A tyrosine on one of the target's helices is the landmark of this binding site, surrounded by acidic, basic and greasy side chains, with a β-strand nearby. The target is the sulfurtransferase complex subunit TusB from Paraglaciecola, and the binder is a 66-residue miniprotein with two helices and an N-terminal tail.

Target: MILHKLSASPFTSTSLIDCLKRAVTTDKILLTQDAIYTCQLKNAEDLLAPFAPIYCINDDLIARGIKLNQQLYQAVDYAHFVELSLTCKQVISW

Starting binder: MKLISKKEAFIDLLSDFISSLKRLLEDKGKGSPKTRKAIIKMAKSFKAALKKFEELLEEEEEEEEE

A model of the two together, with the target as the first chain:
Amino acid sequence: MILHKLSASPFTSTSLIDCLKRAVTTDKILLTQDAIYTCQLKNAEDLLAPFAPIYCINDDLIARGIKLNQQLYQAVDYAHFVELSLTCKQVISW
Amino acid sequence: MKLISKKEAFIDLLSDFISSLKRLLEDKGKGSPKTRKAIIKMAKSFKAALKKFEELLEEEEEEEEE
Repeated sequence: MILHKLSASPFTSTSLIDCLKRAVTTDKILLTQDAIYTCQLKNAEDLLAPFAPIYCINDDLIARGIKLNQQLYQAVDYAHFVELSLTCKQVISW
Repeated sequence: MKLISKKEAFIDLLSDFISSLKRLLEDKGKGSPKTRKAIIKMAKSFKAALKKFEELLEEEEEEEEE
């Protein structure tokens, strides 16, 4: 079980697509920084659904004025990120 | 893509925290009660994460001294 950490916007980077090609459904996906704009891509939900819940850093959401309206995503704090990284075998940064 | 250690993951978290703090301080609402509350909440969240990371480091030190 791997933690995939994304930080680049899906509007400017292919990191999300690249990540989803390599991830298996038991892996954890964490959206940080501009990557949380993924939740504003309506056509991404079908691609992300098999990996649900998709974790989003709450402090990054607040900083950008974004509210999660979809059950696909779960807001987590920095302490929860540390816990996720400890429970996974490896962390991959995209 | 980059495979990173758990310590490197925490460094990435620190970098993310600094970036988010800078973004809040650059916002038009700088100095407003809403912005101040967001900064305080973010700082408290990072403090909890730092405490967990400190505990991890102490556990590793104890294992090395066995």

Every structure and binding effect here is computed, and none is measured. Mutations are always in the binder, and each mutant is built on and compared with the running best.

## Positions 6, 16 and 48

Is binding enhanced by Lys6Leu + Asp16Glu + Ala48Ser? No, it is predicted to diminish, and the model cannot place the mutant reliably. In the starting binder, Lys6 hydrogen-bonds to the backbone of target Leu86 and Cys88, Asp16 pairs with target Lys5, and Ala48 only grazes target Ala79. Disturbing either polar anchor could be responsible.

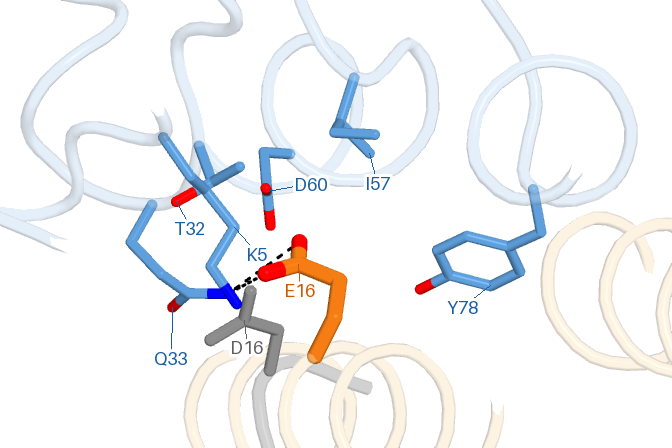
Asp16Glu near target Lys5, Gln33 and Tyr78, with the old side chain gray, the new one orange and target residues blue. Each close-up shows one of several predicted models, with close polar atoms joined by dashes; only those that persist from model to model count as bonds in the text.

## Positions 45 and 49

What does Ser45Gly + Ala49Phe do to binding? It weakens predicted binding, again leaving the pose uncertain. Ser45 starts out hydrogen-bonded to target Asp59 and the backbone of target Tyr78, the landmark tyrosine, against which Ala49 rests. Glycine has no hydroxyl to offer, and phenylalanine may not fit.

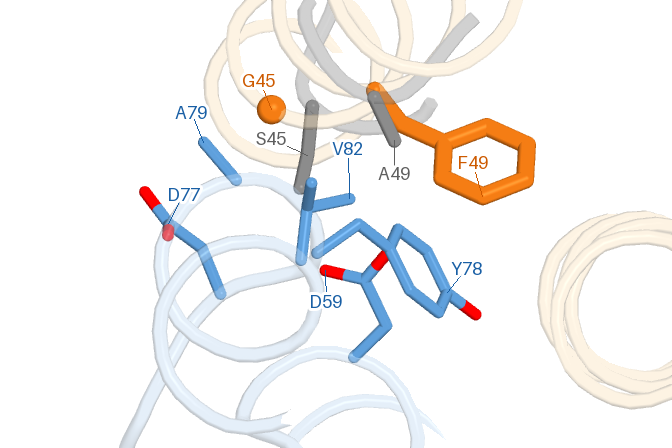
Ser45Gly + Ala49Phe near target Asp59, Tyr78 and Val82.

## Positions 6, 24 and 41

Does Lys6Leu + Leu24Ala + Lys41Gly bind more tightly or more loosely? Far more loosely, by prediction, with no trustworthy pose. Leu24 and Lys41 contribute little direct contact, so suspicion falls on losing Lys6's amine, though alanine and glycine could also loosen the binder's own fold.

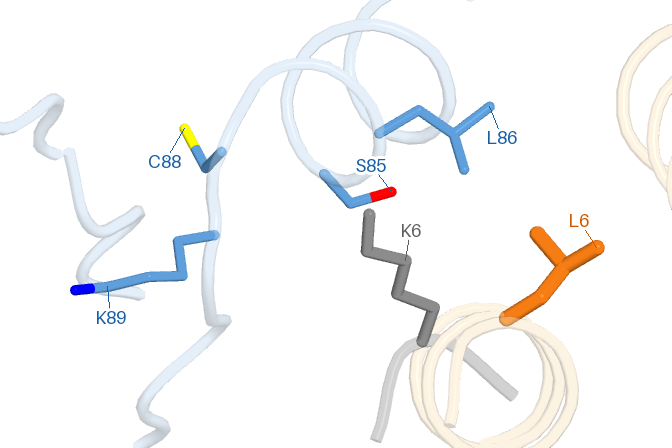
Lys6Leu near target Ser85, Leu86 and Cys88.

## Positions 3, 6 and 49

What does Leu3Ile + Lys6Thr + Ala49Pro do to the strength of the complex? It weakens the modelled complex, whose arrangement is uncertain. Threonine is probably too short to reach the target backbone as Lys6 does, but proline also disrupts helices, so the blame cannot be assigned.

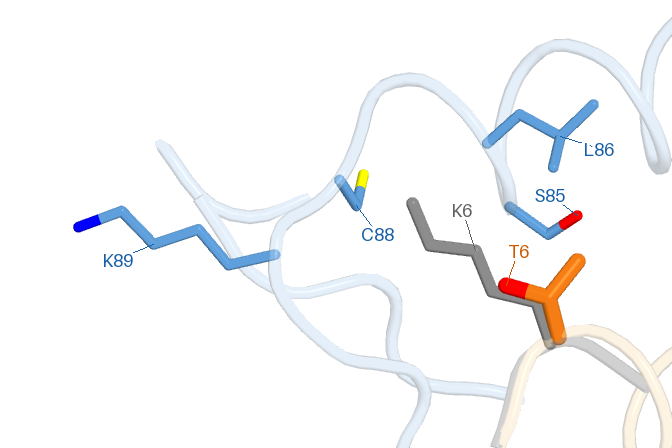
Lys6Thr near target Ser85, Leu86 and Cys88.

## Positions 12 and 46

Does Asp12Glu + Phe46Met weaken the interaction? No, the predicted interaction tightens. Asp12 only brushes target Lys5 and Ser93, whereas glutamate, one carbon longer, forms a salt bridge with the first and a hydrogen bond with the second. Met46 leans on target Tyr78 as phenylalanine does. The extra reach is the likelier cause, and both mutations enter the running best.

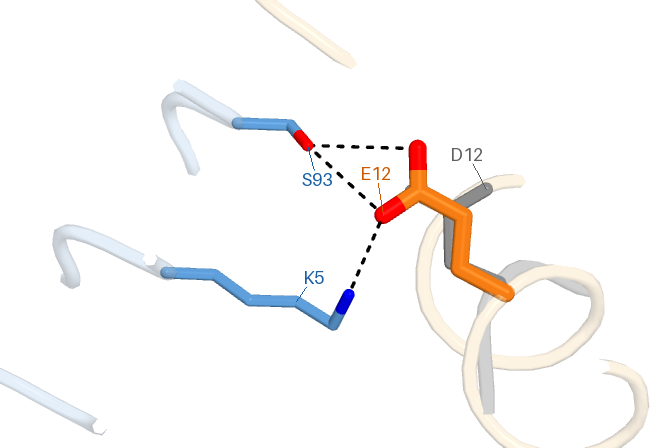
Asp12Glu beside target Lys5 and Ser93.

## Positions 23 and 42

Is binding enhanced by Arg23Glu + Met42Asn? No, computed binding is diminished. Arg23 lies against target Ala63 and Arg64, so reversing its charge looks attractive, yet glutamate makes no lasting contact. Asn42 keeps methionine's contact with target Asp59 but loses target Tyr78. Here, packing may matter more than charge.

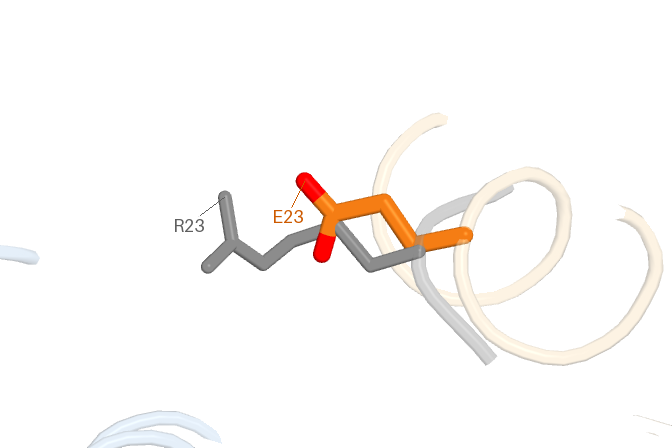
Arg23Glu, with the old binder laid onto the new pose and no target residue close enough to draw.

## Positions 17 and 46

What does Phe17Val + Met46Val do to binding? Nothing notable; predicted binding holds steady. Both valines still meet target Tyr78, suggesting that smaller hydrophobic groups suffice, although binder Arg23 and Met42 each shed a contact. The running best stays.

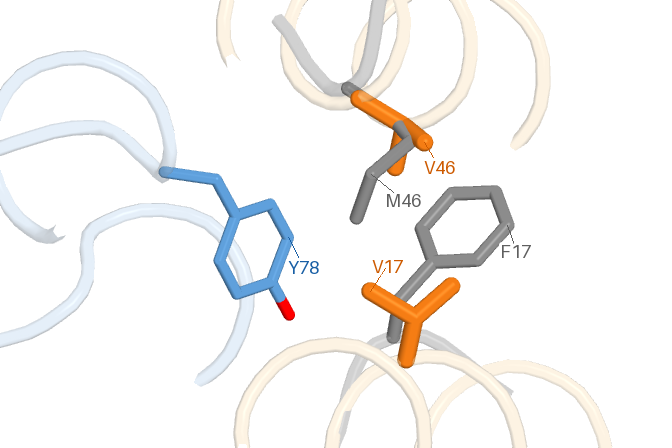
Phe17Val + Met46Val beside target Tyr78.

## Positions 48 and 56

Does Ala48Lys + Leu56Tyr bind more tightly or more loosely? More tightly, the model predicts, and both mutations are carried forward. Tyr56 takes over leucine's contact with target Leu86, perhaps covering it more broadly, while Lys48 merely skims target Asp77 and Ala79. Binder Lys6 gains a hydrogen bond to the backbone of target Ser85. Neither mutation can be credited alone.

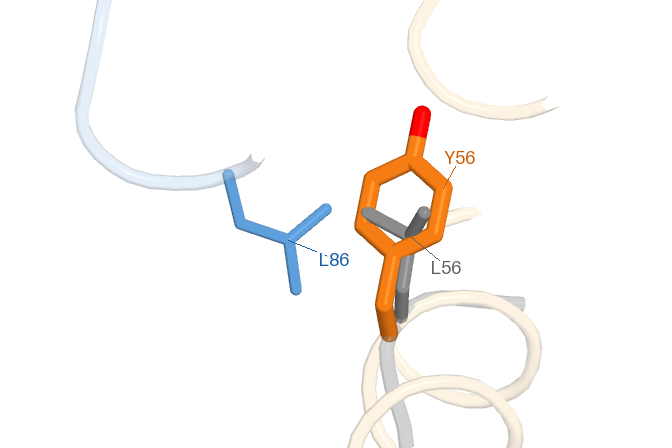
Leu56Tyr beside target Leu86.

## Positions 3, 24 and 45

What does Leu3Ile + Leu24Val + Ser45Ala do to the strength of the complex? Nothing notable is predicted, so none is kept. Ile3 preserves the contact with target Gln90, and Val24 settles against target Ala63. Ala45 gives up serine's hydrogen bond to target Tyr78, which is either dispensable or compensated.

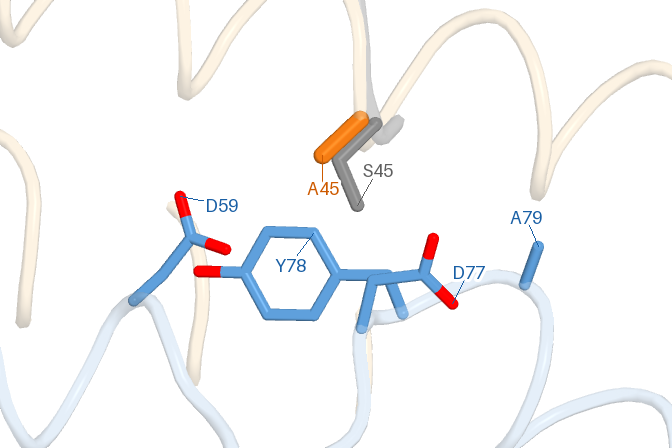
Ser45Ala near target Asp59, Asp77, Tyr78 and Ala79.

## Positions 20, 38 and 56

Does Ser20Ala + Ala38Glu + Tyr56Met weaken the interaction? Yes, the computed interaction weakens. Glu38 reaches target Ile62 and Met56 stays on target Leu86, but Ala20 forfeits serine's hydrogen bonds to target Gln33 and Asp60. Stripping the hydroxyl from that polar patch is a plausible cause.

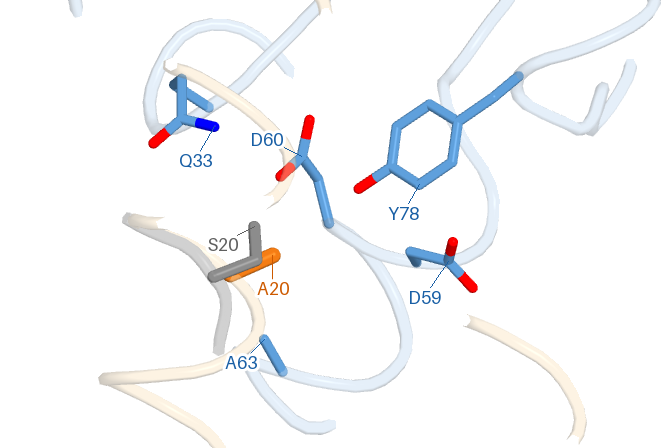
Ser20Ala among target Gln33, Asp59, Asp60, Ala63 and Tyr78.

## Positions 1 and 3

Is binding enhanced by Met1Gly + Leu3Ile? No, it is essentially unaltered in the prediction, and the running best stands. Glycine loses most of methionine's contact with target Arg22, Ile92 and Trp94, while Ile3 shifts from target Gln90 to Ile92. The tail may rely more on its backbone hydrogen bonds to the target strand.

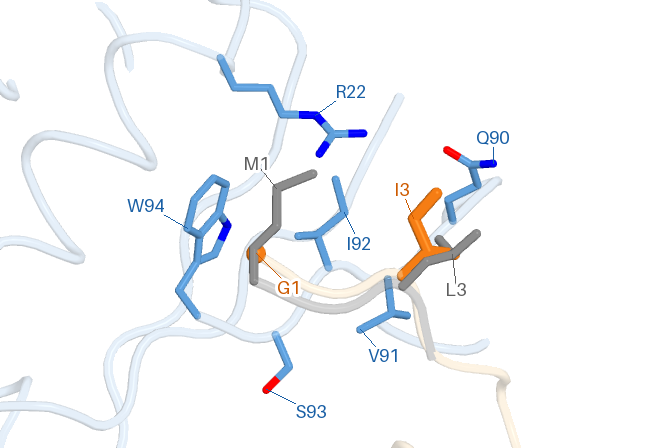
Met1Gly + Leu3Ile near target Arg22, Gln90, Ile92 and Trp94.

## Positions 4, 48 and 49

What does Ile4Leu + Lys48Arg + Ala49Met do to binding? It greatly weakens predicted binding. Leu4 keeps isoleucine's contacts and adds a backbone hydrogen bond with target Gln90, and Arg48 remains peripheral. Met49, however, meets target Val82 instead of Tyr78, and binder Met42 and Met46 both lose that tyrosine. Bulk at 49 may lever the second helix away.

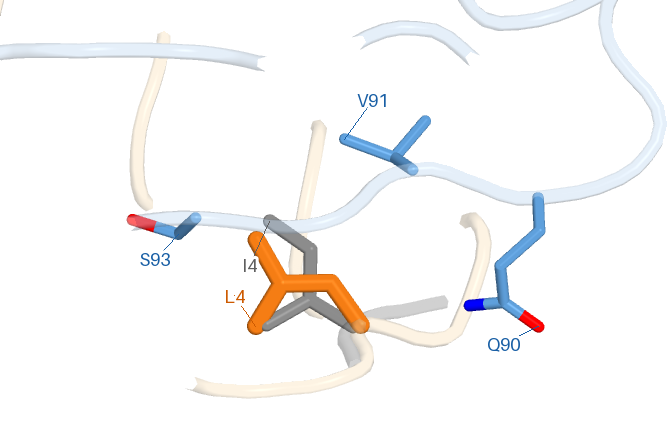
Ile4Leu beside target Gln90, Val91 and Ser93.

## Positions 13 and 23

Does Leu13Ile + Arg23Ala bind more tightly or more loosely? More loosely, according to the model. Ile13 retains target Tyr78 and Phe81 and adds Val82. Ala23 abandons arginine's contacts with target Ala63 and Arg64, including a hydrogen bond to the Ala63 backbone, which looks like the costlier change.

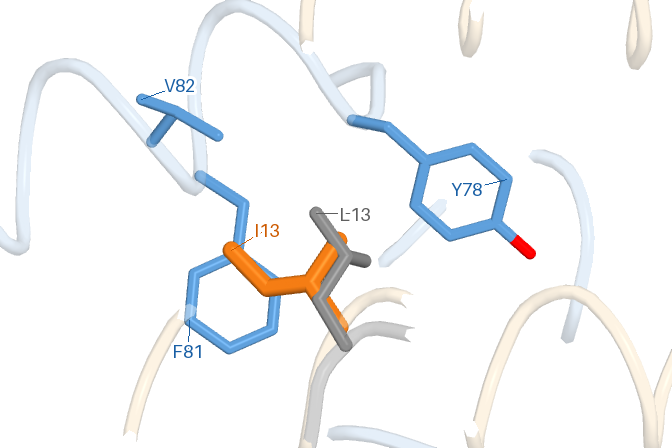
Leu13Ile beside target Tyr78, Phe81 and Val82.

## Positions 2 and 45

What does Lys2Tyr + Ser45Val do to the strength of the complex? It is predicted to weaken it. Tyr2 preserves the backbone pairing with target Ser93. Val45 presses against target Asp77 and Tyr78 without serine's hydrogen bond, and binder Met42 loses the tyrosine. Since alanine is tolerated at 45, branching may be the trouble.

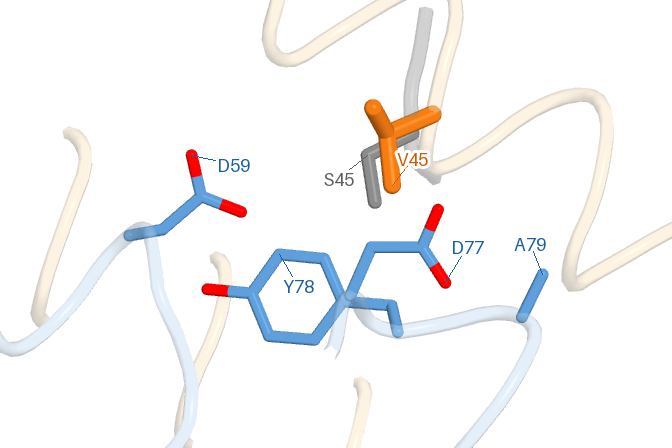
Ser45Val near target Asp59, Asp77, Tyr78 and Ala79.

## Positions 3 and 46

Does Leu3Glu + Met46Leu weaken the interaction? No, the modelled interaction is essentially unaffected, and neither is adopted. Glu3 keeps target Gln90 and adds Ile92, while Leu46 retreats to a glancing contact with target Tyr78. Both positions seem permissive, unless a gain and a loss cancel.

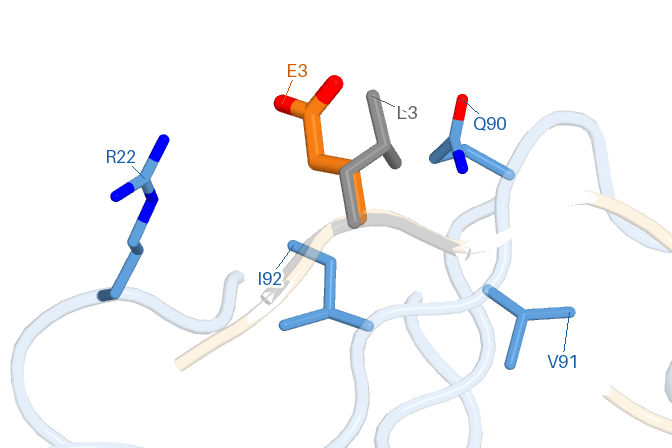
Leu3Glu near target Arg22, Gln90 and Ile92.

## Positions 23 and 49

Is binding enhanced by Arg23Ala + Ala49Gly? No, the prediction is diminished binding. Ala23 again loses hold of target Ala63 and Arg64, while Gly49 leaves target Tyr78 and only brushes Ala79 and Val82. Every mutant lacking Arg23 scores worse, which implicates its loss without proving it.

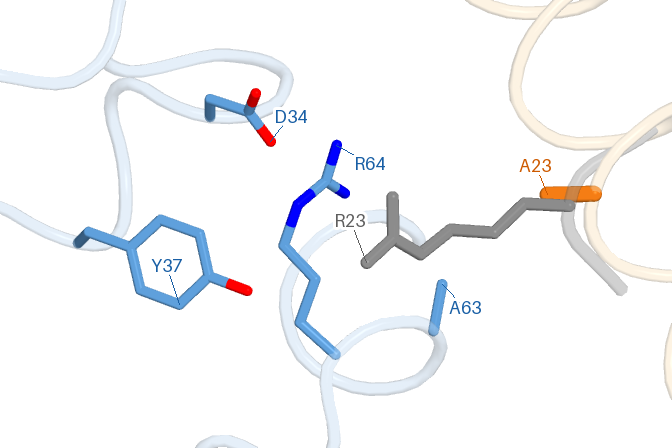
Arg23Ala near target Asp34, Tyr37, Ala63 and Arg64.

## Positions 1 and 45

What does Met1Asp + Ser45Ile do to binding? It weakens computed binding. Asp1 trades methionine's contact with target Ile92 for a salt bridge with target Arg22. Ile45, like valine, meets target Asp77 and Tyr78 without a hydrogen bond, and binder Ser20 switches its bond from target Gln33 to Tyr78. Crowding at 45 may outweigh the new charge pair.

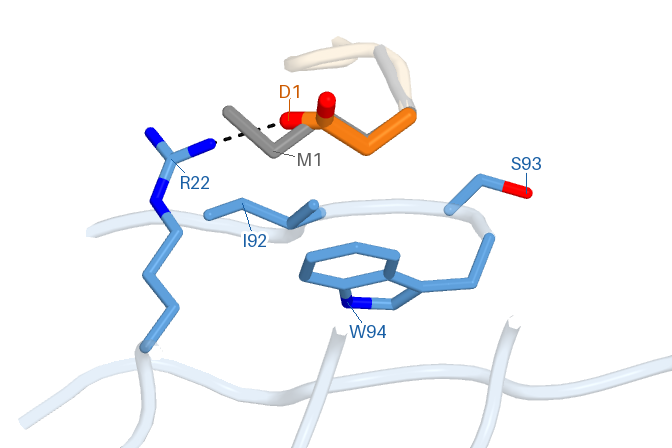
Met1Asp near target Arg22, Ile92 and Trp94.

## Positions 4, 13 and 49

Does Ile4Leu + Leu13Ile + Ala49Gly bind more tightly or more loosely? More tightly, by prediction, and all three are kept. Leu4 adds its backbone bond with target Gln90, Ile13 adds target Val82, and Gly49 withdraws from target Tyr78, which gains hydrogen bonds with binder Asp16 and Ser20. Each mutation has appeared in a worse mutant, but alongside Ala49Met or Arg23Ala, so those partners may have masked a benefit.

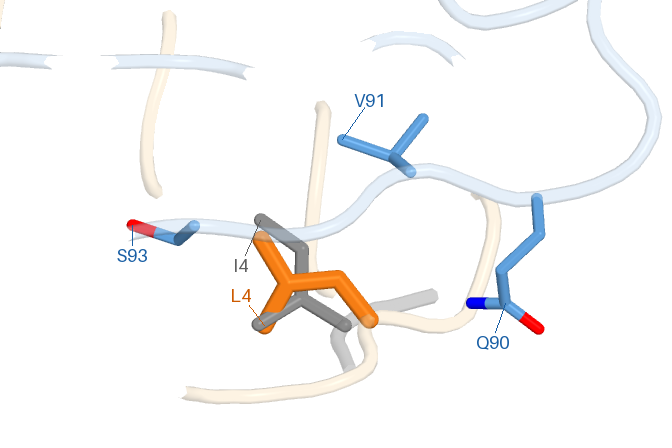
Ile4Leu beside target Gln90, Val91 and Ser93.

## What the target asks of a binder

The best design overall carries Ile4Leu + Asp12Glu + Leu13Ile + Phe46Met + Ala48Lys + Ala49Gly + Leu56Tyr. It is predicted to bind far better than the start, with a confidently modelled interface.

Final binder: MKLLSKKEAFIEILSDFISSLKRLLEDKGKGSPKTRKAIIKMAKSMKKGLKKFEEYLEEEEEEEEE

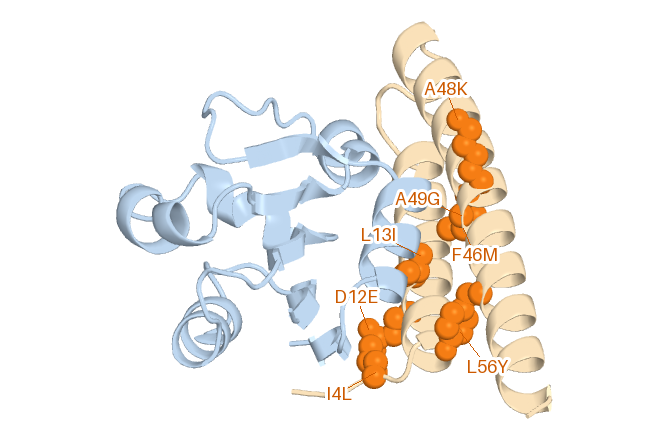
The final complex, with the target pale blue, the binder pale orange and side chains that differ from the start as orange spheres.

The predictions favor surrounding target Tyr78 with hydrophobic side chains at binder positions 13, 17, 42 and 46, with some freedom of size at 17 and 46. They favor a tail whose backbone pairs with the target strand through positions 2 and 4, and tyrosine at 56 over target Leu86.

The preferred polar anchors on the binder are Lys6 for the target backbone around Ser85 and Cys88, Glu12 and Asp16 for target Lys5, and Ser20 for target Gln33 and Asp60. Arg23 appears worth keeping despite the like charge of target Arg64.

Binder positions 45 and 49 seem best kept small: serine or alanine at 45, glycine or alanine at 49. The predictions argue against branching at 45, bulk or proline at 49, and replacing Lys6, Ser20 or Arg23. Because every mutant combines mutations, these preferences remain inferences.